Substitutions in a minibinder against formylmethionine deformylase

The starting design was a 94-residue minibinder that laid two helices across formylmethionine deformylase from Actinomycetes.

Target sequence, possibly one domain of the protein: MSGAVRYLAEVYGGDGARSLCLGGTVAPSRCLALRWLRGQALRIADGLDPDPDSAWAPPGPLWPTPHSGADAPTQLRCWAADVGLQEAASRRLADGVPYGFLARDASGWYRLYARPVRIPSAPTPPEELHHADRARR

Starting binder sequence: GWRLKFTREFLEELAFVEKPMARFIAKQMAKAAEEGNDERFEELMDLAEEAYEEFMELFWRLASAIANGEPEETIEEAREALEDFFEELAERYR

Structure prediction before any mutation:
């Protein structure tokens, strides 16, 4: 039996014409994969809709837009804070089922994605070949 | 409310900047995951989050200077600060 279970997590963004990978990782556990995805969701939301009280969000580059209840930053933040959605995502990953969440508004879309993966275990050298490892230095 | 409006080209530029910044940390995270080292993986996530916050501050300083039409010297200082940040980050995680 070879292979260990890990969790691929990826984030994409795009519009009607293209998609772009905004980040990805392979996490050692479901909890850390989902924590990573929450961090990405909040990072994207903060870049799109910075808190006006934030030290790094000066007022100069902000443009007025109408707030709609379904804009992508709000969807990402709500997903990250919703304990029920996080628990459901964790259960899907535990069952071996890929998980996805899509945030979308008129300006574009963002997809959070995770699935279990198997990574190969490094082969343990046979005892008969133990000394060969030193020769590589 | 207010919302910063980004063009598609700006989102692509943000992903481009994020990829090089996260690439070095991502290699160490991948190693921690291969080893099943949850504590190291989580430590690296904390470091990436701190780096991203610093990046966002420097980036918005540059973007604000450009949007407000500040003098070229001010814009160049903000750009240099961002470049210095990437150099420091690369050195930190060499």
């Amino acid at each position: 039996m070879s292979g260990a279970v890990r969790y691929l997590a990826e984030v994409y963004g795009g519009d009607g014409a293209r998609s772009l990978c905004l980040g990805g990782t392979v996490a050692p556990s479901r909890c850390l994969a989902l924590r990573w995805l929450r961090g990405q969701a909040l990072r994207i939301a903060d870049g799109l809709d910075p808190d006006p009280d934030s030290a790094w969000a000066p007022p100069g580059p902000l443009w007025p837009t109408p707030h709609s209840g379904a804009d992508a930053p709000t969807q990402l933040r709500c997903w990250a804070a919703d304990v029920g959605l996080q628990e459901a995502a964790s259960r899907r990953l535990a069952d071996g089922v890929p998980y996805g969440f899509l945030a979308r508004d008129a300006s574009g879309w963002y997809r959070l994605y995770a699935r279990p993966v198997r990574i190969p275990s490094a082969p343990t050298p046979p005892e008969e070949l133990h000394h060969a490892d030193r020769a590589r230095r | 409310g207010w919302r910063l409006k980004f063009t598609r080209e700006f989102l692509e530029e943000l992903a481009f900047v994020e990829k090089p910044m996260a690439r070095f940390i991502a290699k160490q995270m991948a190693k921690a995951a291969e080893e099943g080292n949850d504590e190291r993986f989580e430590e690296l996530m904390d470091l990436a989050e701190e780096a991203y916050e610093e990046f966002m501050e420097l980036f918005w300083r540059l973007a604000s200077a450009i949007a407000n039409g500040e003098p070229e010297e001010t814009i160049e200082e903000a750009r240099e600060a961002l470049e210095d940040f990437f150099e420091e980050l690369a050195e930190r995680y060499r």

At the start of helix 1, binder W2 through K5 lay against a target loop around L62 and W63, while binder L4 formed a backbone hydrogen bond with target L48. On helix 2, binder F41 and M45 covered a hydrophobic patch around target L32, binder E42, D46 and E49 paired with target R35, and binder W60 rested on target W56, P58 and P61. All structures and binding changes here were computed rather than measured, and reflect how a predictive model judged each variant's interface.

The first mutant was R8N/M29H/S64L. Binder R8 had formed a salt bridge with target D15, M29 had grazed target V26, and S64 had rested on target P58. The mutant came out far behind in the prediction. It could not be placed reliably, so the missing charge pair is only a possible cause. The starting design was kept.

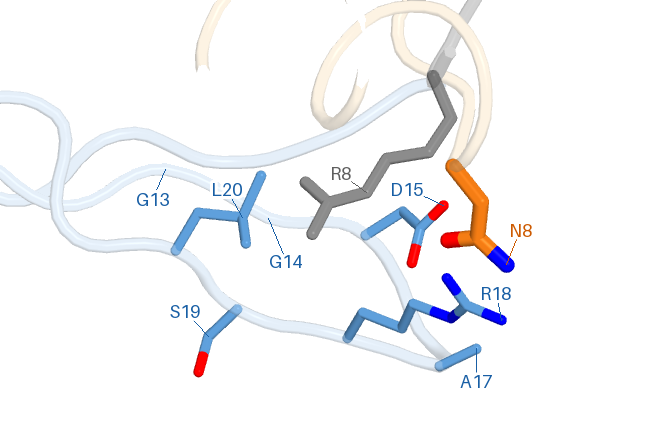
R8N near target D15 and R18, with the old side chain in gray, the new one in orange and target residues in blue. In every panel, a dashed line is a polar contact in that particular model; the discussion ignores those that don't recur across predictions.

In G1R/F16Y/A26Q, the terminal glycine had lightly touched target T65 and H67, while the two helix 1 residues had no lasting contacts. These substitutions were expected to enhance affinity. R1 formed a salt bridge with target D71 and hydrogen bonds with target T65 and T74, Y16 stayed free, and Q26 brushed target G24 and T25. Better anchoring of the terminus may have helped, although no substitution was isolated. All three were carried forward as the best design so far.

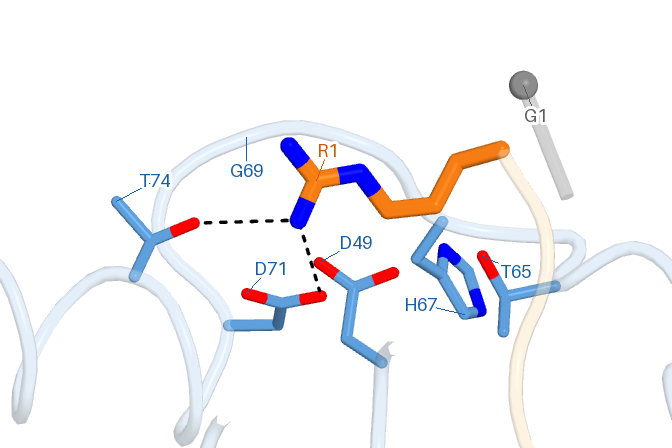
G1R with target T65, D71 and T74.

Next came Q26T/G36W/W60F. Q26 had been near target T25, loop residue G36 near target R6, and W60 had by now settled on target P50, P61 and L62. Binding was predicted to diminish sharply. F60 moved to target G47 and W56, while W36 met target A4 and R6, and binder E34 lost its backbone bond to that arginine. Either the smaller ring or the bulkier loop could have been responsible.

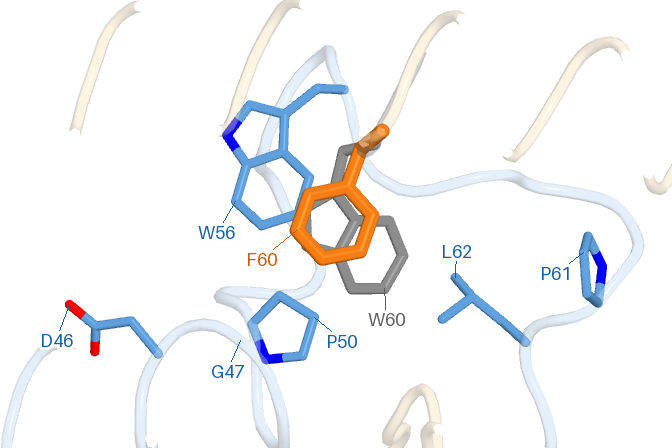
W60F among target G47, P50, W56 and P61.

R3V/E18L/N68Y replaced an arginine paired with target D71 and D105, a glutamate lying on target L22 and G23, and an asparagine skimming target G60. The set was computed to be highly unfavorable. The binder shifted, with V3 on target P50, P61 and L62, L18 disengaged, and Y68 bonded to the backbone of target G60. The new packing apparently could not replace the salt bridges.

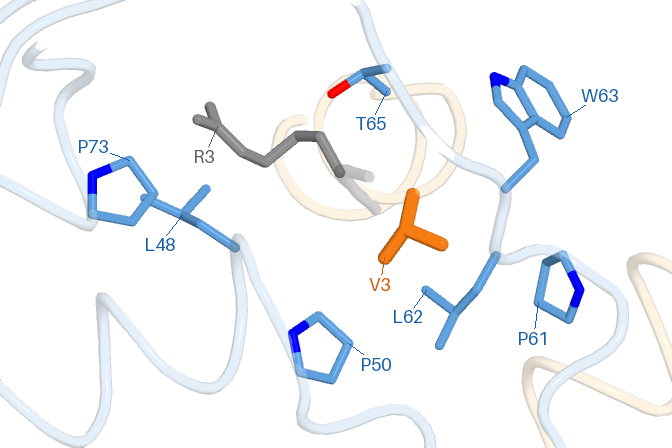
R3V with target L48, P50, P61 and L62.

In K5L/L14V/W60N, K5 had hydrogen-bonded to the backbone of target G60 and P61, L14 had grazed target I44, and W60 had covered target P50, P61 and L62. A large reduction in affinity was expected. The binder moved, L5 kept some packing without the hydrogen bonds, and N60 reached only target W56. Loosening two holds on the same target loop probably contributed.

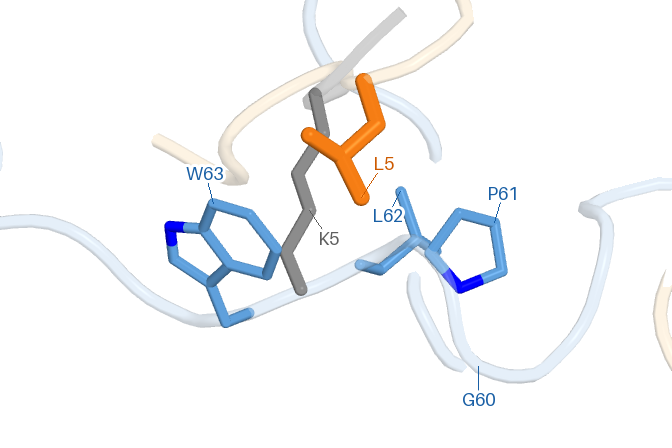
K5L beside target G60 through W63.

W2Y/E18V/D38S altered residues that had rested on target P59 and L62 through P64, on target L22 and G23, and on target L32, respectively. This mutant came out behind in the prediction. Y2 retained most of the loop packing, but V18 lost contact and S38 only brushed the surface, suggesting that the shorter side chains gave up useful reach.

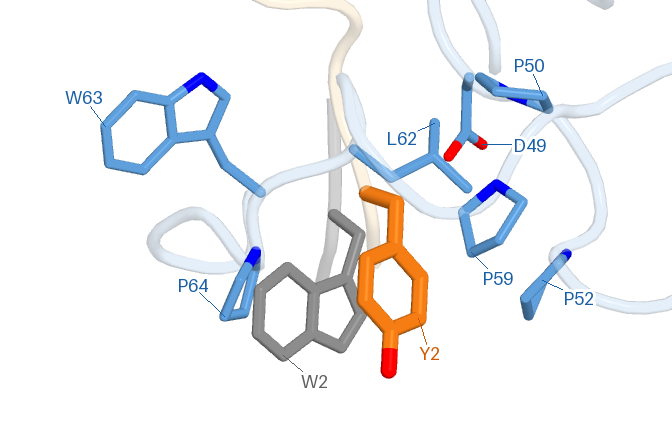
W2Y with target P52, L62, W63 and P64.

R3Y/F10V/E42W involved both helices. R3 had paired with target D71 and D105, F10 had lain on target G47 and L48, and E42 had paired with target R35. The combination was predicted to diminish binding greatly and gave no dependable bound arrangement. Removing complementary charges at two separate sites is a plausible cause, but there were no contacts to confirm it.

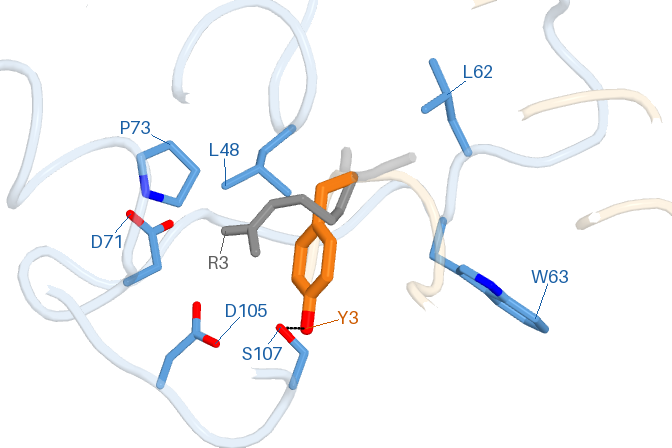
R3Y near target W63, D71 and D105.

R1G/W2Y/W60Y removed the arginine that had engaged target D71 and T74 and exchanged both tryptophans touching target L62. Predicted affinity was essentially unchanged, and the mutant was not adopted. G1 kept the backbone bond to target T65, both tyrosines preserved most of the packing, and Y60 added a hydrogen bond to the backbone of target G47. Either the R1 side chain mattered little here or the tyrosines offset its loss.

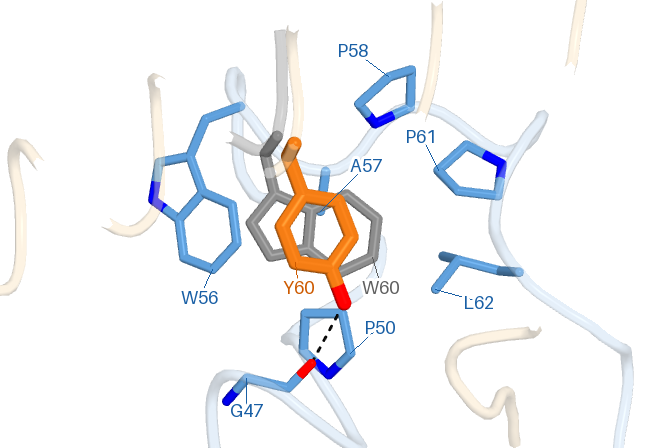
W60Y with target G47, P50, W56 and L62.

F10Y/L11A/A30M lay along helix 1, where F10 had contacted target G47 and L48, L11 had contacted target L22 and Y110, and A30 had no steady partner. It was computed to be unfavorable. Neither Y10 nor A11 held on to the target, and M30 only grazed target V26. This stretch likely needs nonpolar side chains large enough to reach the surface.

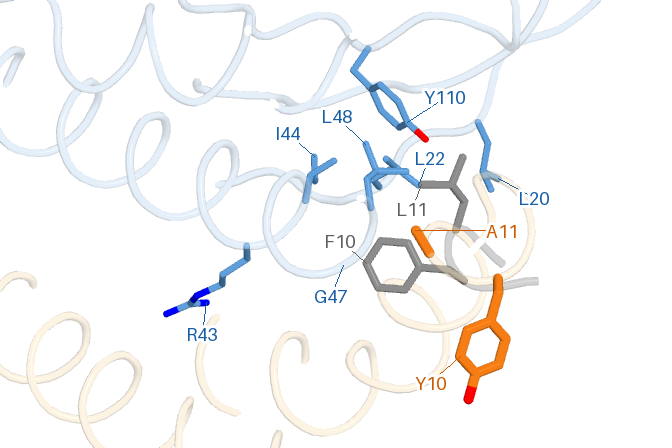
F10Y and L11A with target L22, G47, L48 and Y110.

Before R1Y/E12Y/N68F, R1 had paired with target D71, E12 had paired with target R18, and N68 had skirted target G60. The prediction put this mutant far behind. Y1 lay on target H67, Y12 on target L20, and F68 on target G60 and P61, while binder K5 lost its bond to target G60. Aromatic packing seemed a poor exchange for these polar interactions.

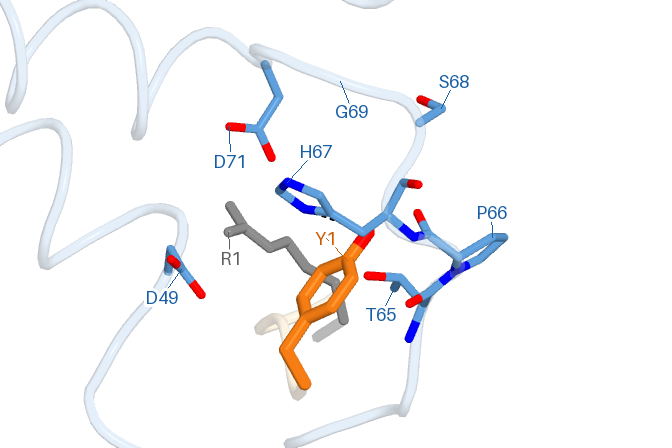
R1Y near target T65, H67 and D71.

In K5Y/E34L/M56S, K5 had gripped target G60 through W63, E34 had touched target R6 and I119, and M56 had leaned on target D46. Affinity was expected to fall steeply. The binder shifted, and Y5 and S56 made no lasting contacts. L34 kept the glutamate's contacts, including its backbone bond, which points toward the other two substitutions.

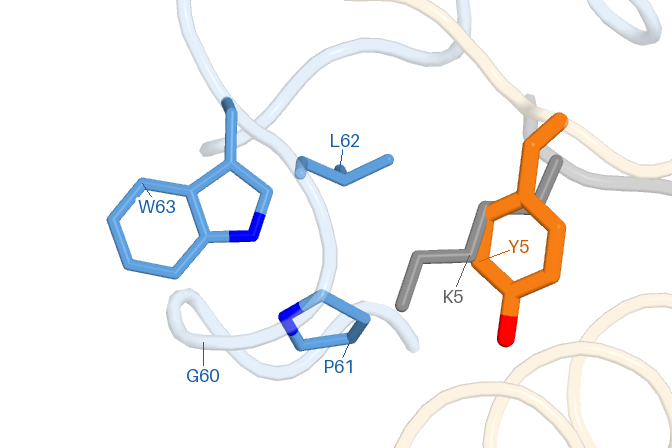
K5Y beside target G60, P61, L62 and W63.

R1G/E18H/Q26A restored two starting residues, at positions that had engaged target D71 and brushed target T25, and replaced the glutamate on target L22 and G23. The result was computed to be strongly unfavorable, with no reliable placement. Since G1 and A26 had both occurred in a docked design, H18 is the likeliest culprit, though it was not tested alone.

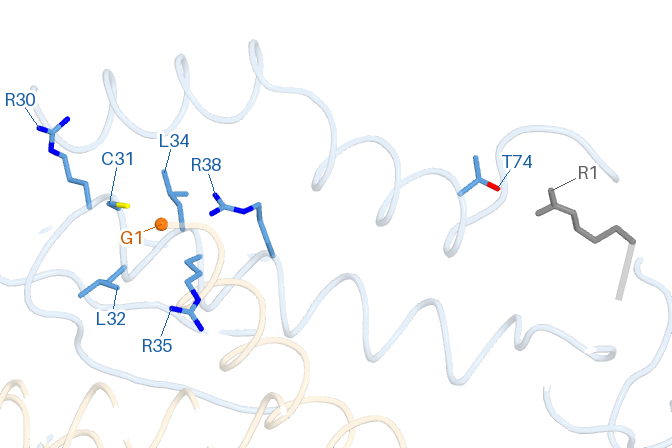
R1G, with the mutant laid onto the earlier design's pose, and target C31, L32, R35 and R38.

W2Y/E18D/K31E changed the tryptophan on the target loop around L62, the glutamate on target L22 and G23, and a lysine without a steady partner. It was predicted to diminish binding. Y2 touched only target L62 and P64, D18 scarcely reached target L22, and E31 remained free. Aspartate preserved the charge, so length may matter at binder position 18.

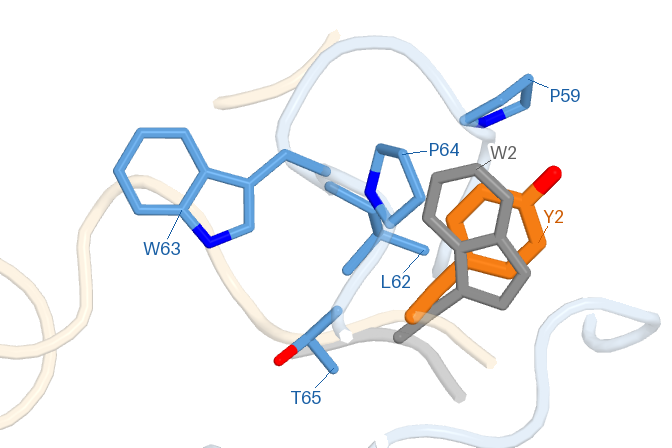
W2Y with target P59, L62, W63 and P64.

On helix 2, E49D/A67H/N68Q replaced residues that had, in turn, grazed target R43, rested on target G60 and P61, and brushed target G60. The mutant came out behind in the prediction. D49 gained a salt bridge with target R43, but H67 moved to target L62, which binder W2 no longer touched. The histidine may have disturbed the hold of the binder's N-terminus.

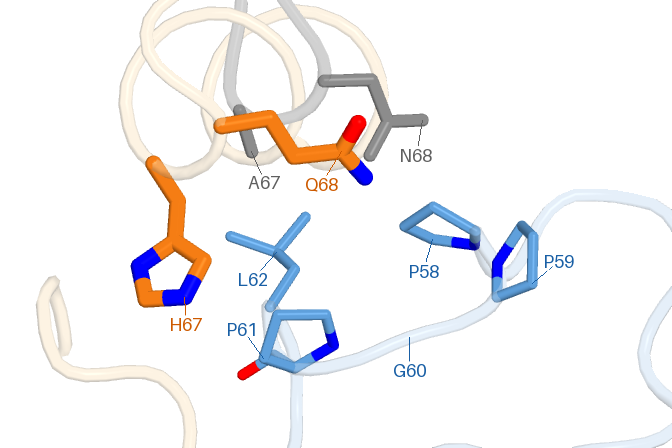
A67H and N68Q beside target P58 through L62.

In R1N/K5L/M56W, R1 and K5 had hydrogen-bonded to target residues including T65 and G60, and M56 had lain on target D46. Reduced affinity was expected. W56 bonded to the backbone of target R43 and packed against target G47 and W56, but binder N1 and L5 made only glancing contacts. The losses near the terminus probably outweighed the added packing.

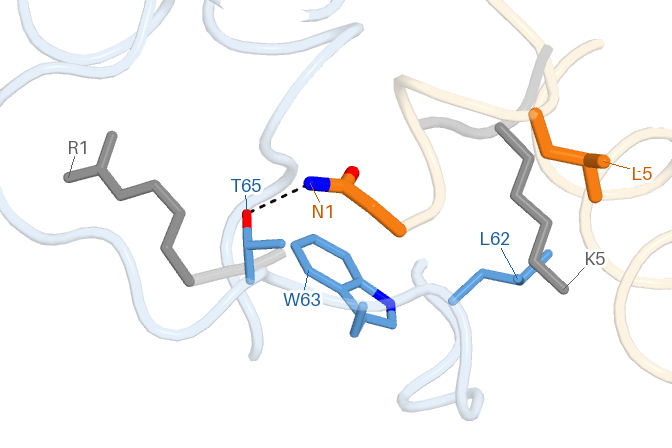
R1N and K5L near target L62, W63 and T65, with the old binder laid onto the new pose.

A63E/S64D/N68Y changed a helix 2 cluster in which A63 had grazed target P61, S64 had rested on it, and N68 had bordered target G60. Predicted binding dropped greatly, and no trustworthy complex emerged. Contacts cannot explain this, although two carboxylates would plausibly fit poorly against a proline-rich loop.

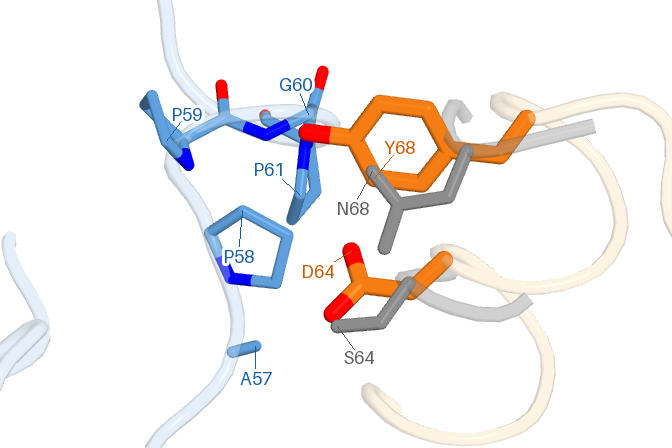
N68Y and S64D with target A57 through P61, the mutant laid onto the earlier design's pose.

For L4H/D38L/E49D, the old residues had been bonded to the backbone of target L48, seated on target L32, and close to target R43, respectively. The set was computed to be unfavorable. L38 added packing on target P28 and D49 paired with target R43, but the binder shifted, H4 left target L48, and binder R1 lost its polar contacts. Replacing the leucine may have unseated the start of helix 1.

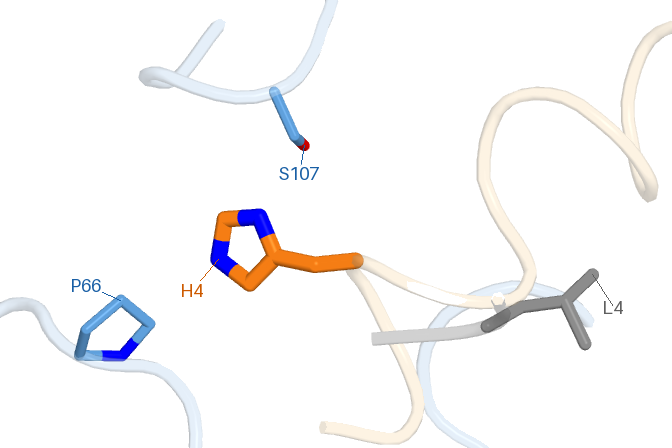
L4H near target P66 and S107, with the old binder laid onto the new pose.

In E12D/F41A/E49D, E12 had paired with target R18, F41 had covered target V26, A27, P28 and L32, and E49 had grazed target R43. This mutant was predicted to boost binding. D12 kept its salt bridge, D49 bridged both target R35 and R43, and A41 made only slight contact. Binder M29 now rested on target P28 and binder A15 on target L22. Removing the ring may have let the helices settle differently, but the credit belongs to the set, which became the best design so far.

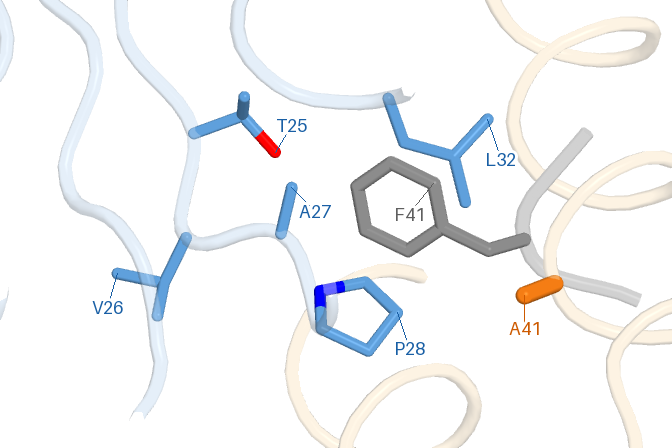
F41A with target V26, A27, P28 and L32.

Built on that design, W2Y/D12E/K19R changed the tryptophan on target L62, the aspartate paired with target R18, and a lysine with no lasting contact. It was expected to reduce affinity. Y2 packed on target L62 through P64 and R19 stayed free, while E12 lost the salt bridge. The shorter acid seemed better matched to this arrangement, and the mutant was dropped.

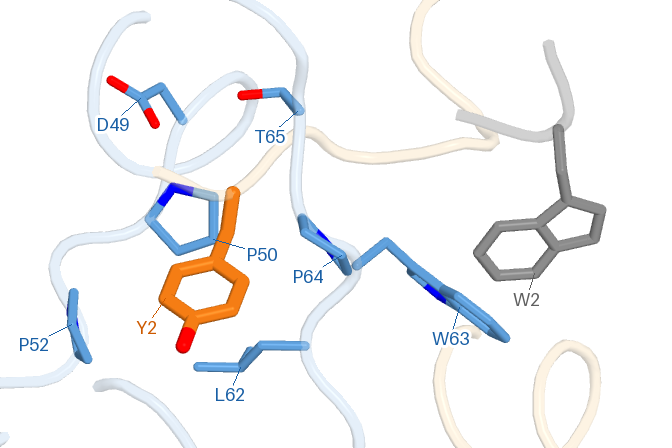
W2Y near target L62, W63 and P64, with the old binder laid onto the new pose.

The best design overall carried G1R/E12D/F16Y/A26Q/F41A/E49D. It came out far ahead of the starting design in the prediction, with a confidently modelled interface.

Final binder sequence: RWRLKFTREFLDELAYVEKPMARFIQKQMAKAAEEGNDERAEELMDLADEAYEEFMELFWRLASAIANGEPEETIEEAREALEDFFEELAERYR

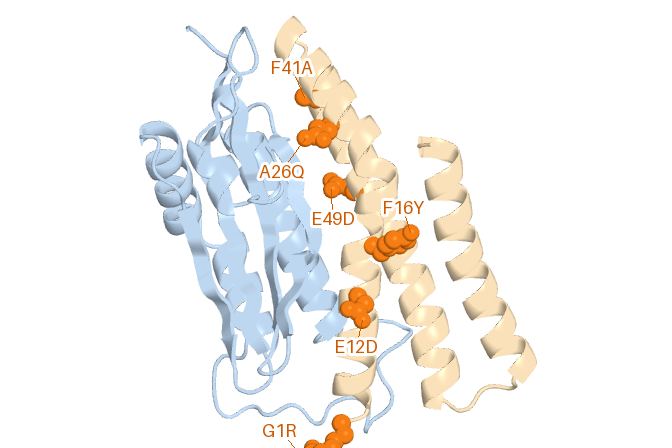
The whole final complex, with the target in pale blue, the binder in pale orange and side chains that differ from the start as orange spheres.

Against this target, the predictions favor matched charges around nonpolar packing. On binder helix 2, that means D46 and D49 facing target R35, with D49 also reaching target R43, and M45 on target L32 and W36. Binder position 60 appears to suit a large aromatic with a polar group, tryptophan or tyrosine, near target P50 and W56, whereas position 41 can be small. On helix 1, the predictions favor R8 and D12 opposite target D15 and R18, hydrophobic F10 and L11 against target G47, L22 and Y110, glutamate at position 18, and an intact binder R3, L4 and K5 segment.

The predictions generally disfavor trading salt bridges for hydrophobic contacts, shrinking binder L11, or adding bulk or negative charge at binder positions 63 to 68 beside the target's proline-rich loop. Because every mutant combined substitutions, these preferences for individual positions remain inferences.